# An antibody Fv against a bacterial DUF3846 domain-containing protein

Target sequence: MKVIYIEGNDSEPVVKDIKGDLAELQSLVGGYIQVIYYHDVAIVCNEDGKFLELKPNRLIIDRDRNLYDIICGPMLVTSQIEDGSLTEEQIEKWKYVFS

Starting Fv, numbered sequentially along each chain: VH: QVQLVQSGAEVKKPGASVKVSCKASGYTFTNDPMHWVRQAPGQGLEWMGNIKPNNGDTNYAEKFKNRVTMTRDTSISTAYMELSRLRSDDTAVYYCARFRYSRGGTYWGQGTLVTVSS VL: DIVMTQSPLSLPVTPGEPASISCRSSQNNPYLQLLAVFEWYLQKPGQSPQLLIYKVSNRASGVPDRFSGSGSGTDFTLKISRVEAEDVGVYYCFQYLLYSVTFGQGTKVEIK

In silico complex, binder last:
């Protein structure tokens, strides 16, 4: 499946082709995962990122442009459809949004 | 399972020091900050500070900053809290705690009663 | 230092009636406050504190659905829809932010 990987705040979004099983997702984010549903994507990140004091990565805003959340540590952007593989349109949009 | 086992109760005189231990098991000791919280008789919970076991970095509450020292020994998965220049109002139950969502979540030690009396 | 202010500090209730406890963080920066962890703990008489609500609104395992948490930014509320005798104890709000934990002063809930 095609996903976007963002290692840290200073990192550019990178397209990766992954298997997407639980073990791989947890390895990429460095711990147990949580899923945050956001527009047409699902954001995968470390569930304990704030307790573990992982570095802030990306701000998340709601549809009214209010502050919603901050993602700490490495993160993945996946699709909410079928196998979680991003479409080319989603890749273009979300690489720009998280640049 | 996660366990935090603390050293036994202590009776101290004013001006002395006390060192409480907290032995961790059931998780990777170096991965999570260890916190120390006290509760005087009939009083609320009072955070004292924490230590990151991987590098020994500490963060102390301002109230205790000049009297508390937190250390760890990673070879035996044990954290320590030492409070110096004890006063009678330091009489409290002292807890170690690990705060987390995953891997069984938050755990508290059983508490260590420290009594400071003349 | 950050202060967590609870209200009320004492809450006598009649069994079967609702109860509400508020907590406010002194951290006014909305970006920094996004990094905060917010929880509620209950300390029953003679016991260690136990997690009641995590991530603002999620009940911990075994916590009855009469307990609910809400809030955002700096203002948080714990509600008990119908207080039972077993709910007596001291309720603490908890914030973890900037390497530090802050507890509220506690709200003593008791049967009147």
């Amino acid at each position: 499946m095609k996903v976007i990987y963002i290692e840290g705040n200073d990192s550019e979004p990178v397209v990766k082709d992954i298997k997407g099983d639980l073990a791989e997702l947890q390895s990429l984010v460095g711990g147990y995962i949580q899923v945050i549903y956001y527009h047409d994507v699902a954001i995968v990140c470390n569930e304990d990122g704030k307790f573990l004091e992982l570095k802030p990565n990306r701000l998340i805003i709601d549809r009214d442009r209010n502050l919603y959340d901050i993602i700490c540590g490495p993160m993945l952007v996946t699709s909410q459809i079928e196998d979680g593989s991003l479409t080319e349109e989603q890749i273009e949009k979300w690489k720009y949004v998280f640049s | 399972q996660v366990q935090l086992v603390q050293s036994g109760a202590e009776v101290k005189k004013p001006g002395a020091s006390v060192k409480v231990s907290c032995k961790a098991s059931g998780y990777t000791f170096t991965n999570d900050p260890m916190h120390w919280v006290r509760q005087a008789p009939g009083q609320g919970l009072e955070w004292m500070g924490n230590i990151k076991p991987n590098n020994g970095d500490t963060n102390y509450a301002e109230k205790f900053k000049n009297r508390v020292t937190m250390t760890r020994d990673t070879s035996i998965s044990t954290a320590y809290m030492e409070l110096s220049r004890l006063r009678s109002d330091d009489t409290a139950v002292y807890y170690c705690a690990r705060f987390r969502y995953s891997r069984g979540g938050t755990y508290w030690g059983q508490g260590t009663l420290v009594t400071v009396s003349s | 230092d950050i202060v967590m202010t609870q209200s009320p500090l004492s809450l006598p209730v009649t069994p079967g009636e609702p109860a509400s406890i508020s907590c406010r963080s002194s951290q006014n920066n909305p970006y920094l406050q996004l990094l905060a962890v917010f929880e509620w703990y209950l300390q029953k008489p003679g016991q260690s504190p136990q997690l009641l609500i995590y991530k603002v609104s999620n009940r911990a395992s075994g916590v009855p659905d009469r307990f609910s948490g809400s809030g955002s930014g700096t203002d948080f509320t714990l509600k008990i829809s119908r207080v039972e005798a077993e709910d007596v104890g001291v309720y603490y709000c908890f914030q973890y932010l900037l390497y530090s934990v802050t507890f509220g002063q506690g709200t003593k809930v008791e049967i009147k």

Every structure and outcome here is a prediction, and none rests on a binding measurement.

## Around target Phe51 and Glu53

The first trial makes light-chain Y96F + Y99G in CDR3. Tyr96 lies against target Phe51 and Glu53 and hydrogen-bonds to the glutamate, which Tyr99 also touches and holds through a backbone hydrogen bond. The pair is expected to enhance affinity, and the variant becomes the parent. Phe96 gives up its hydrogen bond but adds contact with target Lys50, while Gly99 keeps the backbone bond. Neither hydroxyl seems necessary, though the credit cannot be divided.

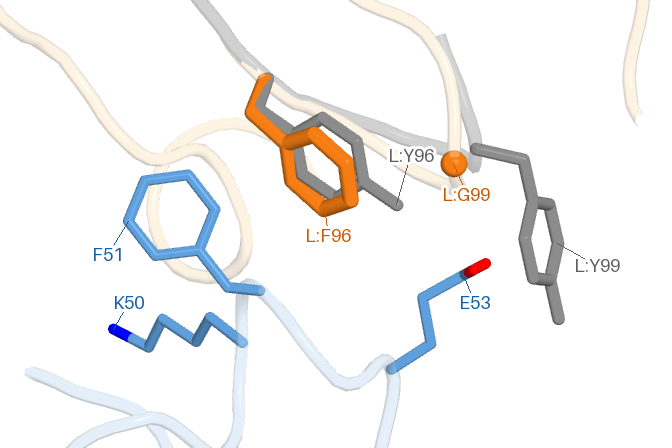
Light-chain Y96F + Y99G beside target Lys50, Phe51 and Glu53, with old side chains gray, new ones orange and target residues blue. Only one of the repeated predictions is pictured each time, with dashes for its possible hydrogen bonds; the text goes by what most predictions agree on, which may be fewer bonds.

Heavy-chain F99R replaces a CDR3 ring that rests on target Phe51. By the model, this variant is far less likely to bind. The arginine only grazes Phe51, and neighboring Arg100 and Tyr101 lose their polar bonds to target Asp48. A charged side chain probably suits this aromatic patch poorly and unsettles the loop.

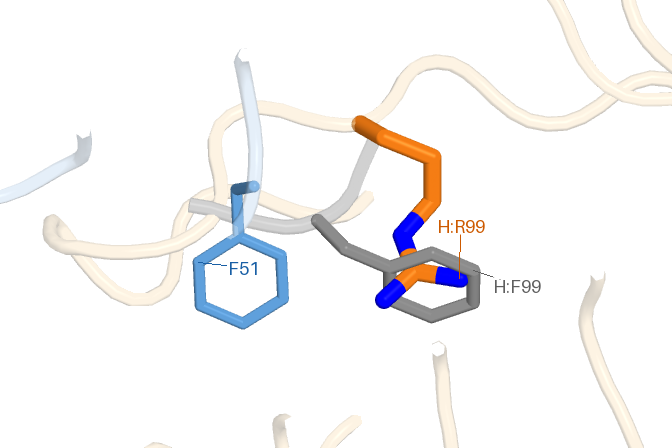
Heavy-chain F99R with target Phe51.

## Heavy-chain CDR3 and target Glu47 and Asp48

Next, heavy-chain N31I + Y101T joins light-chain F96W. Asn31 brushes target Leu52; Tyr101 covers target Glu47, Asp48 and Phe51, with a backbone bond to Asp48; Phe96 meets target Lys50, Phe51 and Glu53. The combination is expected to reduce affinity sharply. Ile31 finds no steady partner, Thr101 adds a hydrogen bond to Asp48 but leaves Glu47, and Trp96 bonds to the Lys50 backbone. The new bonds may not repay the lost tyrosine surface.

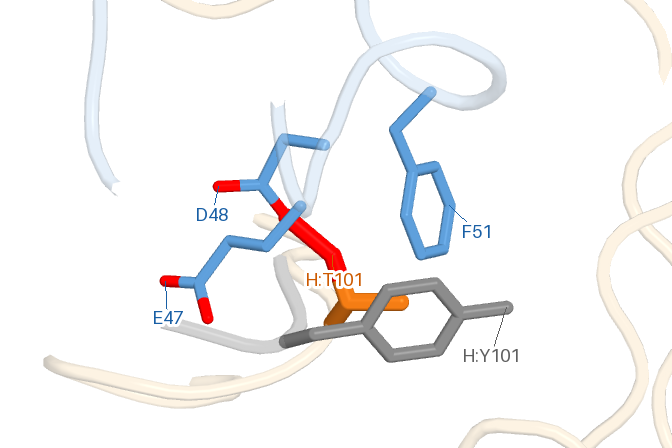
Heavy-chain Y101T with target Glu47, Asp48 and Phe51.

Heavy-chain T106S removes a methyl group from a residue with no steady target contact. The model makes binding less likely. Ser106 is equally detached, but the salt bridge from light-chain Lys55 to target Glu47 disappears. Local contacts do not explain this; the threonine may help support the loop.

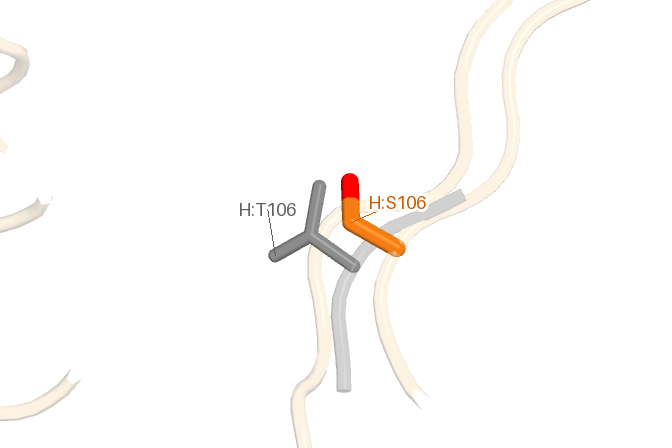
Heavy-chain T106S, with no target residue near enough to draw.

Heavy-chain Y101K with light-chain G99L replaces the ring over target Glu47, Asp48 and Phe51, and the glycine bonded to target Glu53. A large reduction in affinity is expected. Lys101 retains only its backbone bond to Asp48, forming no salt bridge despite the nearby acids, and Leu99 touches Glu53 without the backbone bond. Either loss could be responsible.

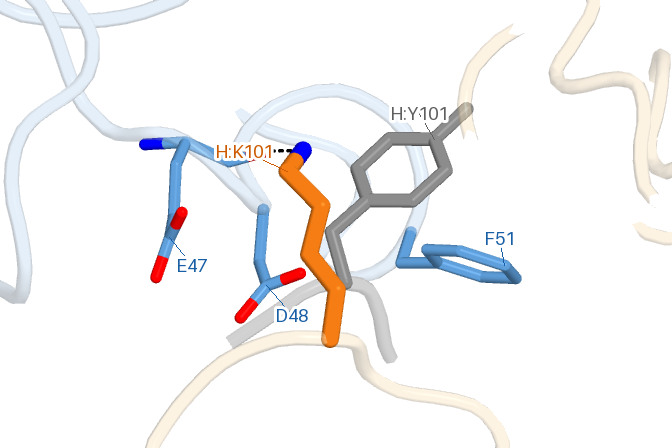
Heavy-chain Y101K with target Glu47, Asp48 and Phe51.

The following trial combines heavy-chain R100L + Y101W with light-chain Y31I. Arg100 forms a salt bridge with target Asp48, Tyr101 spans target Glu47, Asp48 and Phe51, and Tyr31 in CDR1 sits on target Leu59 and Ile70. The result is less likely to bind, by the model. Leu100 touches Asp48 and target Leu52 but cannot pair charges, Trp101 no longer lies against Asp48, and Ile31 reaches only target Leu67. Greasier side chains seem a poor exchange around an aspartate, although the light-chain change may contribute.

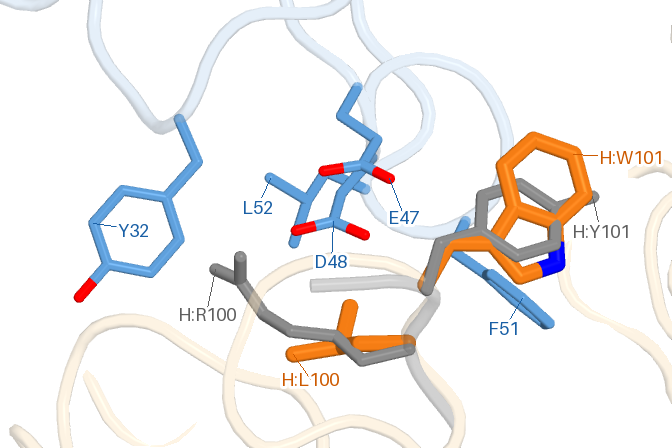
Heavy-chain R100L + Y101W with target Tyr32, Glu47, Asp48, Phe51 and Leu52.

## Where both chains meet the target

Heavy-chain S102G comes with light-chain L34N + G99N. Ser102 touches target Tyr32 and bonds to Asp48 through both backbone and side chain. Leu34 contacts the target stretch from Leu67 to Ile70 and makes a backbone bond to Lys50, while Gly99 bonds to target Glu53. Affinity is expected to fall steeply. The Fv docks differently: Gly102 has no steady contact, Asn34 bonds to the backbone of target Gly20, and Asn99 meets target Tyr37. Altering several anchors together probably undermines the original arrangement.

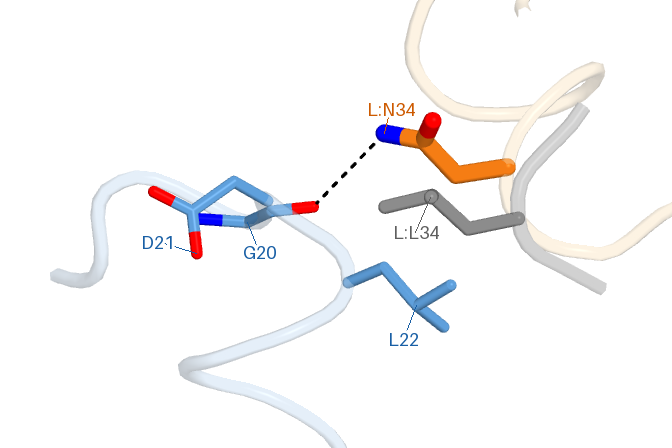
Light-chain L34N with target Gly20, Asp21 and Leu22, the old binder laid onto the new pose.

Heavy-chain S102N with light-chain Y31F changes the serine at target Tyr32 and Asp48, and the ring on target Leu59 and Ile70. This pair is expected to reduce affinity. Phe31 keeps both contacts, whereas Asn102 loses the Asp48 bonds and merely skims target Glu47. That points toward position 102, without isolating it.

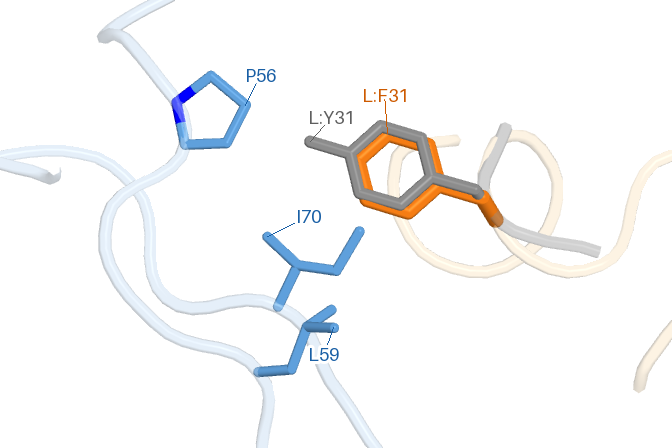
Light-chain Y31F with target Pro56, Leu59 and Ile70.

Heavy-chain Y101S with light-chain F96Y alters two rings flanking target Phe51, the first also touching Glu47 and Asp48, the second Lys50 and Glu53. By the model, binding becomes less likely. Ser101 hydrogen-bonds to Asp48 but loses the ring's packing, and heavy-chain Ser102 lets go of Asp48 and Tyr32. Tyr96 bonds to Glu53 and the Phe51 backbone but leaves Lys50. Again, new polar bonds apparently fail to replace lost packing.

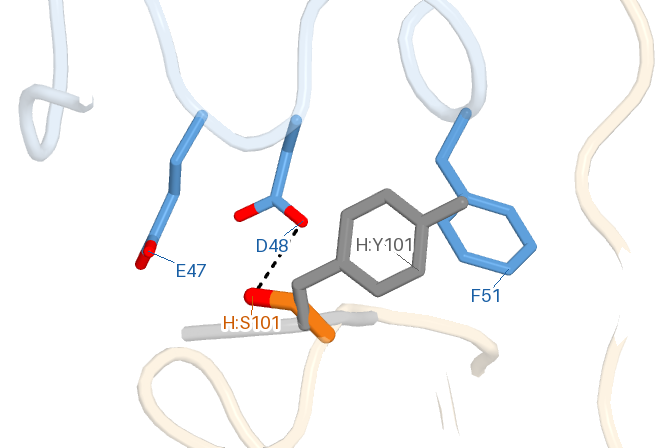
Heavy-chain Y101S with target Glu47, Asp48 and Phe51.

Another trial pairs heavy-chain S102R with light-chain V37L + F96R. Ser102 holds target Asp48, while Val37 and Phe96 both press against target Lys50 and Phe51. The variant is much less likely to bind, by the model. No reliable docking emerges, so new contacts cannot be described. Crowding and charge beside Phe51 are plausible causes, as is losing the serine.

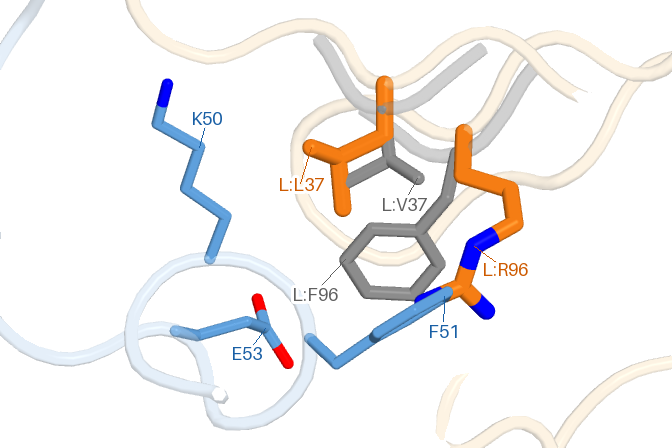
Light-chain V37L + F96R with target Lys50, Phe51 and Glu53, the variant laid onto the earlier design's pose.

## Around target Tyr32 and Leu67

Heavy-chain R103A shortens a CDR3 residue that leans on target Tyr32. It is expected to enhance affinity and is carried forward in the new parent. Ala103 still touches Tyr32, so the contacts offer no clear explanation. A methyl group may provide enough packing without the cost of ordering a long, charged side chain.

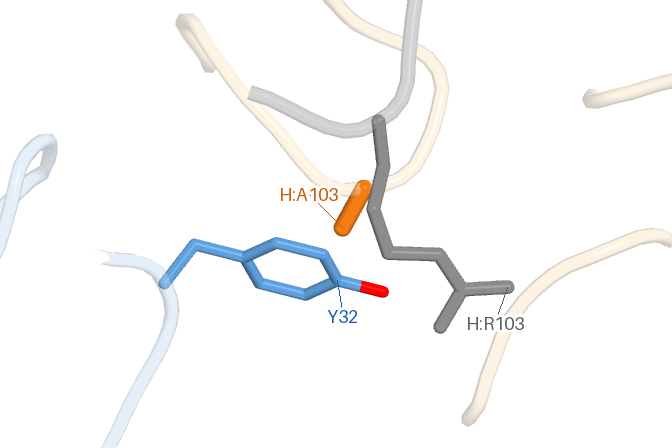
Heavy-chain R103A with target Tyr32.

Heavy-chain P33N is then combined with light-chain P30K + L34T, all in the CDR1 loops. Pro33 has no steady contact, Pro30 grazes target Leu67, and Leu34 touches target Leu67, Asp69 and Ile70 while its backbone bonds to Lys50. The model finds this variant more likely to bind, and it takes over as parent. Asn33 lightly touches target Phe51 and Glu53, Lys30 settles against Leu67, and Thr34 preserves the leucine's contacts. The lysine's aliphatic stem or relief from proline constraints could help, but no substitution is tested alone.

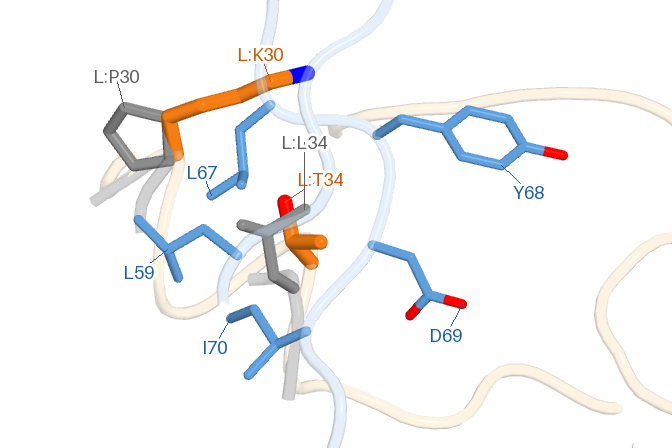
Light-chain P30K + L34T with target Leu59, Leu67, Tyr68, Asp69 and Ile70.

## The target's acidic side chains

Heavy-chain R100G with light-chain L98Q changes the arginine paired with target Asp48 and a leucine just within reach of target Glu53. The pair is expected to reduce affinity greatly. The Fv shifts, Gly100 makes no steady contact, and Gln98 grazes target Gln34. Heavy-chain Ala103 also loses target Tyr32, and light-chain Thr34 loses target Leu67. As with R100L, the salt bridge is gone, suggesting that it helps position the loop; glycine's flexibility may add to the cost.

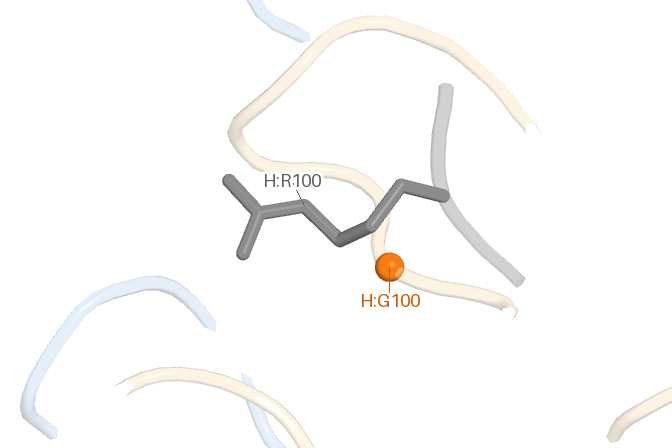
Heavy-chain R100G, the old binder laid onto the new pose, with no target residue near enough to draw.

Light-chain L98F enlarges that same leucine at the fringe of target Glu53. Binding is less likely, by the model. Phe98 makes equally slight contact, and light-chain Gly99 regains a backbone bond to Glu53 that the current parent lacks. These contacts do not account for the decline.

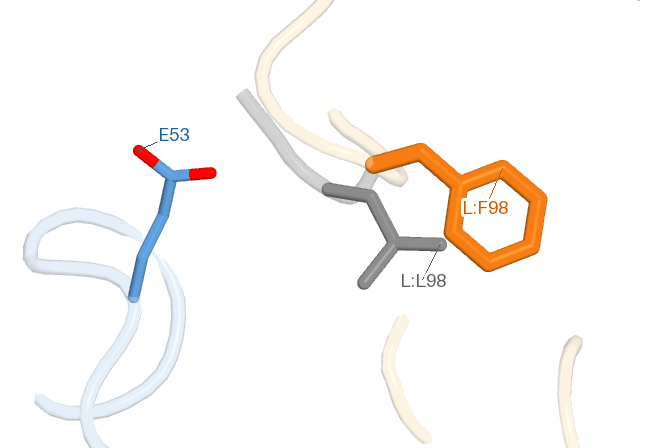
Light-chain L98F with target Glu53.

Light-chain K55N replaces the CDR2 lysine that forms a salt bridge with target Glu47. On its own, it is expected to reduce affinity substantially. Asn55 makes no steady contact, and heavy-chain Tyr101 stops packing against target Asp48. A shorter, neutral side chain presumably cannot supply the reach and charge this site needs.

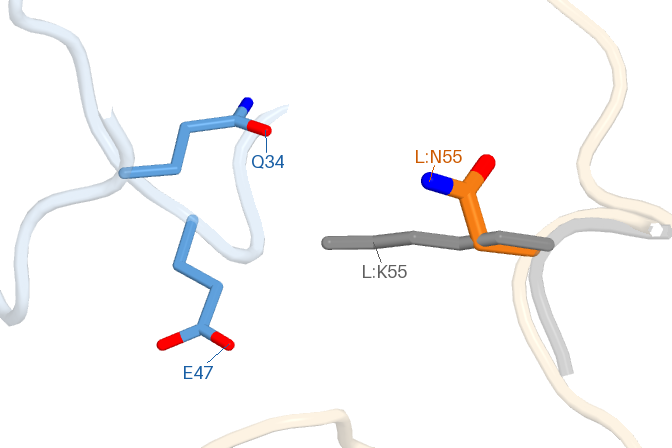
Light-chain K55N with target Gln34 and Glu47.

## The assembled interface

The best design carries heavy-chain P33N + R103A and light-chain P30K + L34T + Y96F + Y99G. Its interface is modelled with confidence, and it is far more likely to bind than the starting Fv, by the model.

Its sequence: VH: QVQLVQSGAEVKKPGASVKVSCKASGYTFTNDNMHWVRQAPGQGLEWMGNIKPNNGDTNYAEKFKNRVTMTRDTSISTAYMELSRLRSDDTAVYYCARFRYSAGGTYWGQGTLVTVSS VL: DIVMTQSPLSLPVTPGEPASISCRSSQNNKYLQTLAVFEWYLQKPGQSPQLLIYKVSNRASGVPDRFSGSGSGTDFTLKISRVEAEDVGVYYCFQFLLGSVTFGQGTKVEIK

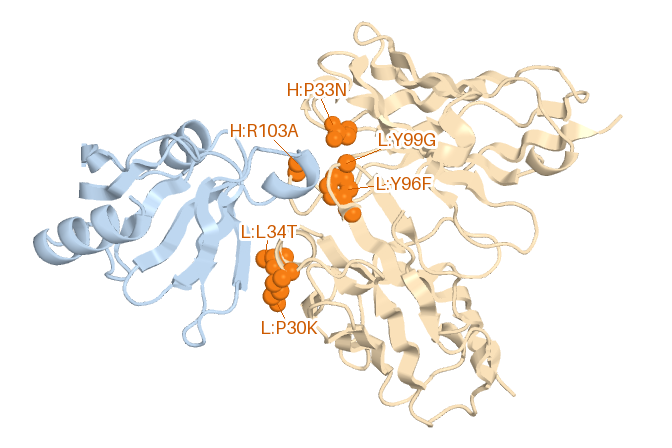
The whole final complex, target pale blue and binder pale orange, with side chains that differ from the start as orange spheres.

The predictions favor surrounding target Phe51 with aromatic and nonpolar side chains: heavy-chain Phe99 and Tyr101, and light-chain Val37, Phe94 and Phe96. They also favor positive partners for the neighboring target acids, with light-chain Lys55 at Glu47, heavy-chain Arg100 at Asp48 and heavy-chain Lys52 at Glu53, although the last is never varied.

Small residues suit the end of the heavy-chain loop, where Ser102 bonds to target Asp48 and Ala103 touches target Tyr32. Light-chain Lys30, Tyr31, Thr34 and Leu35 cover the hydrophobic patch of target Leu59, Leu67 and Ile70.

The model argues against putting charge in place of the rings around target Phe51, trading those rings for small hydrogen-bonding residues, or removing the salt bridges. Residues with little target contact also deserve care, since changing heavy-chain Thr106 or light-chain Leu98 alone is expected to reduce affinity.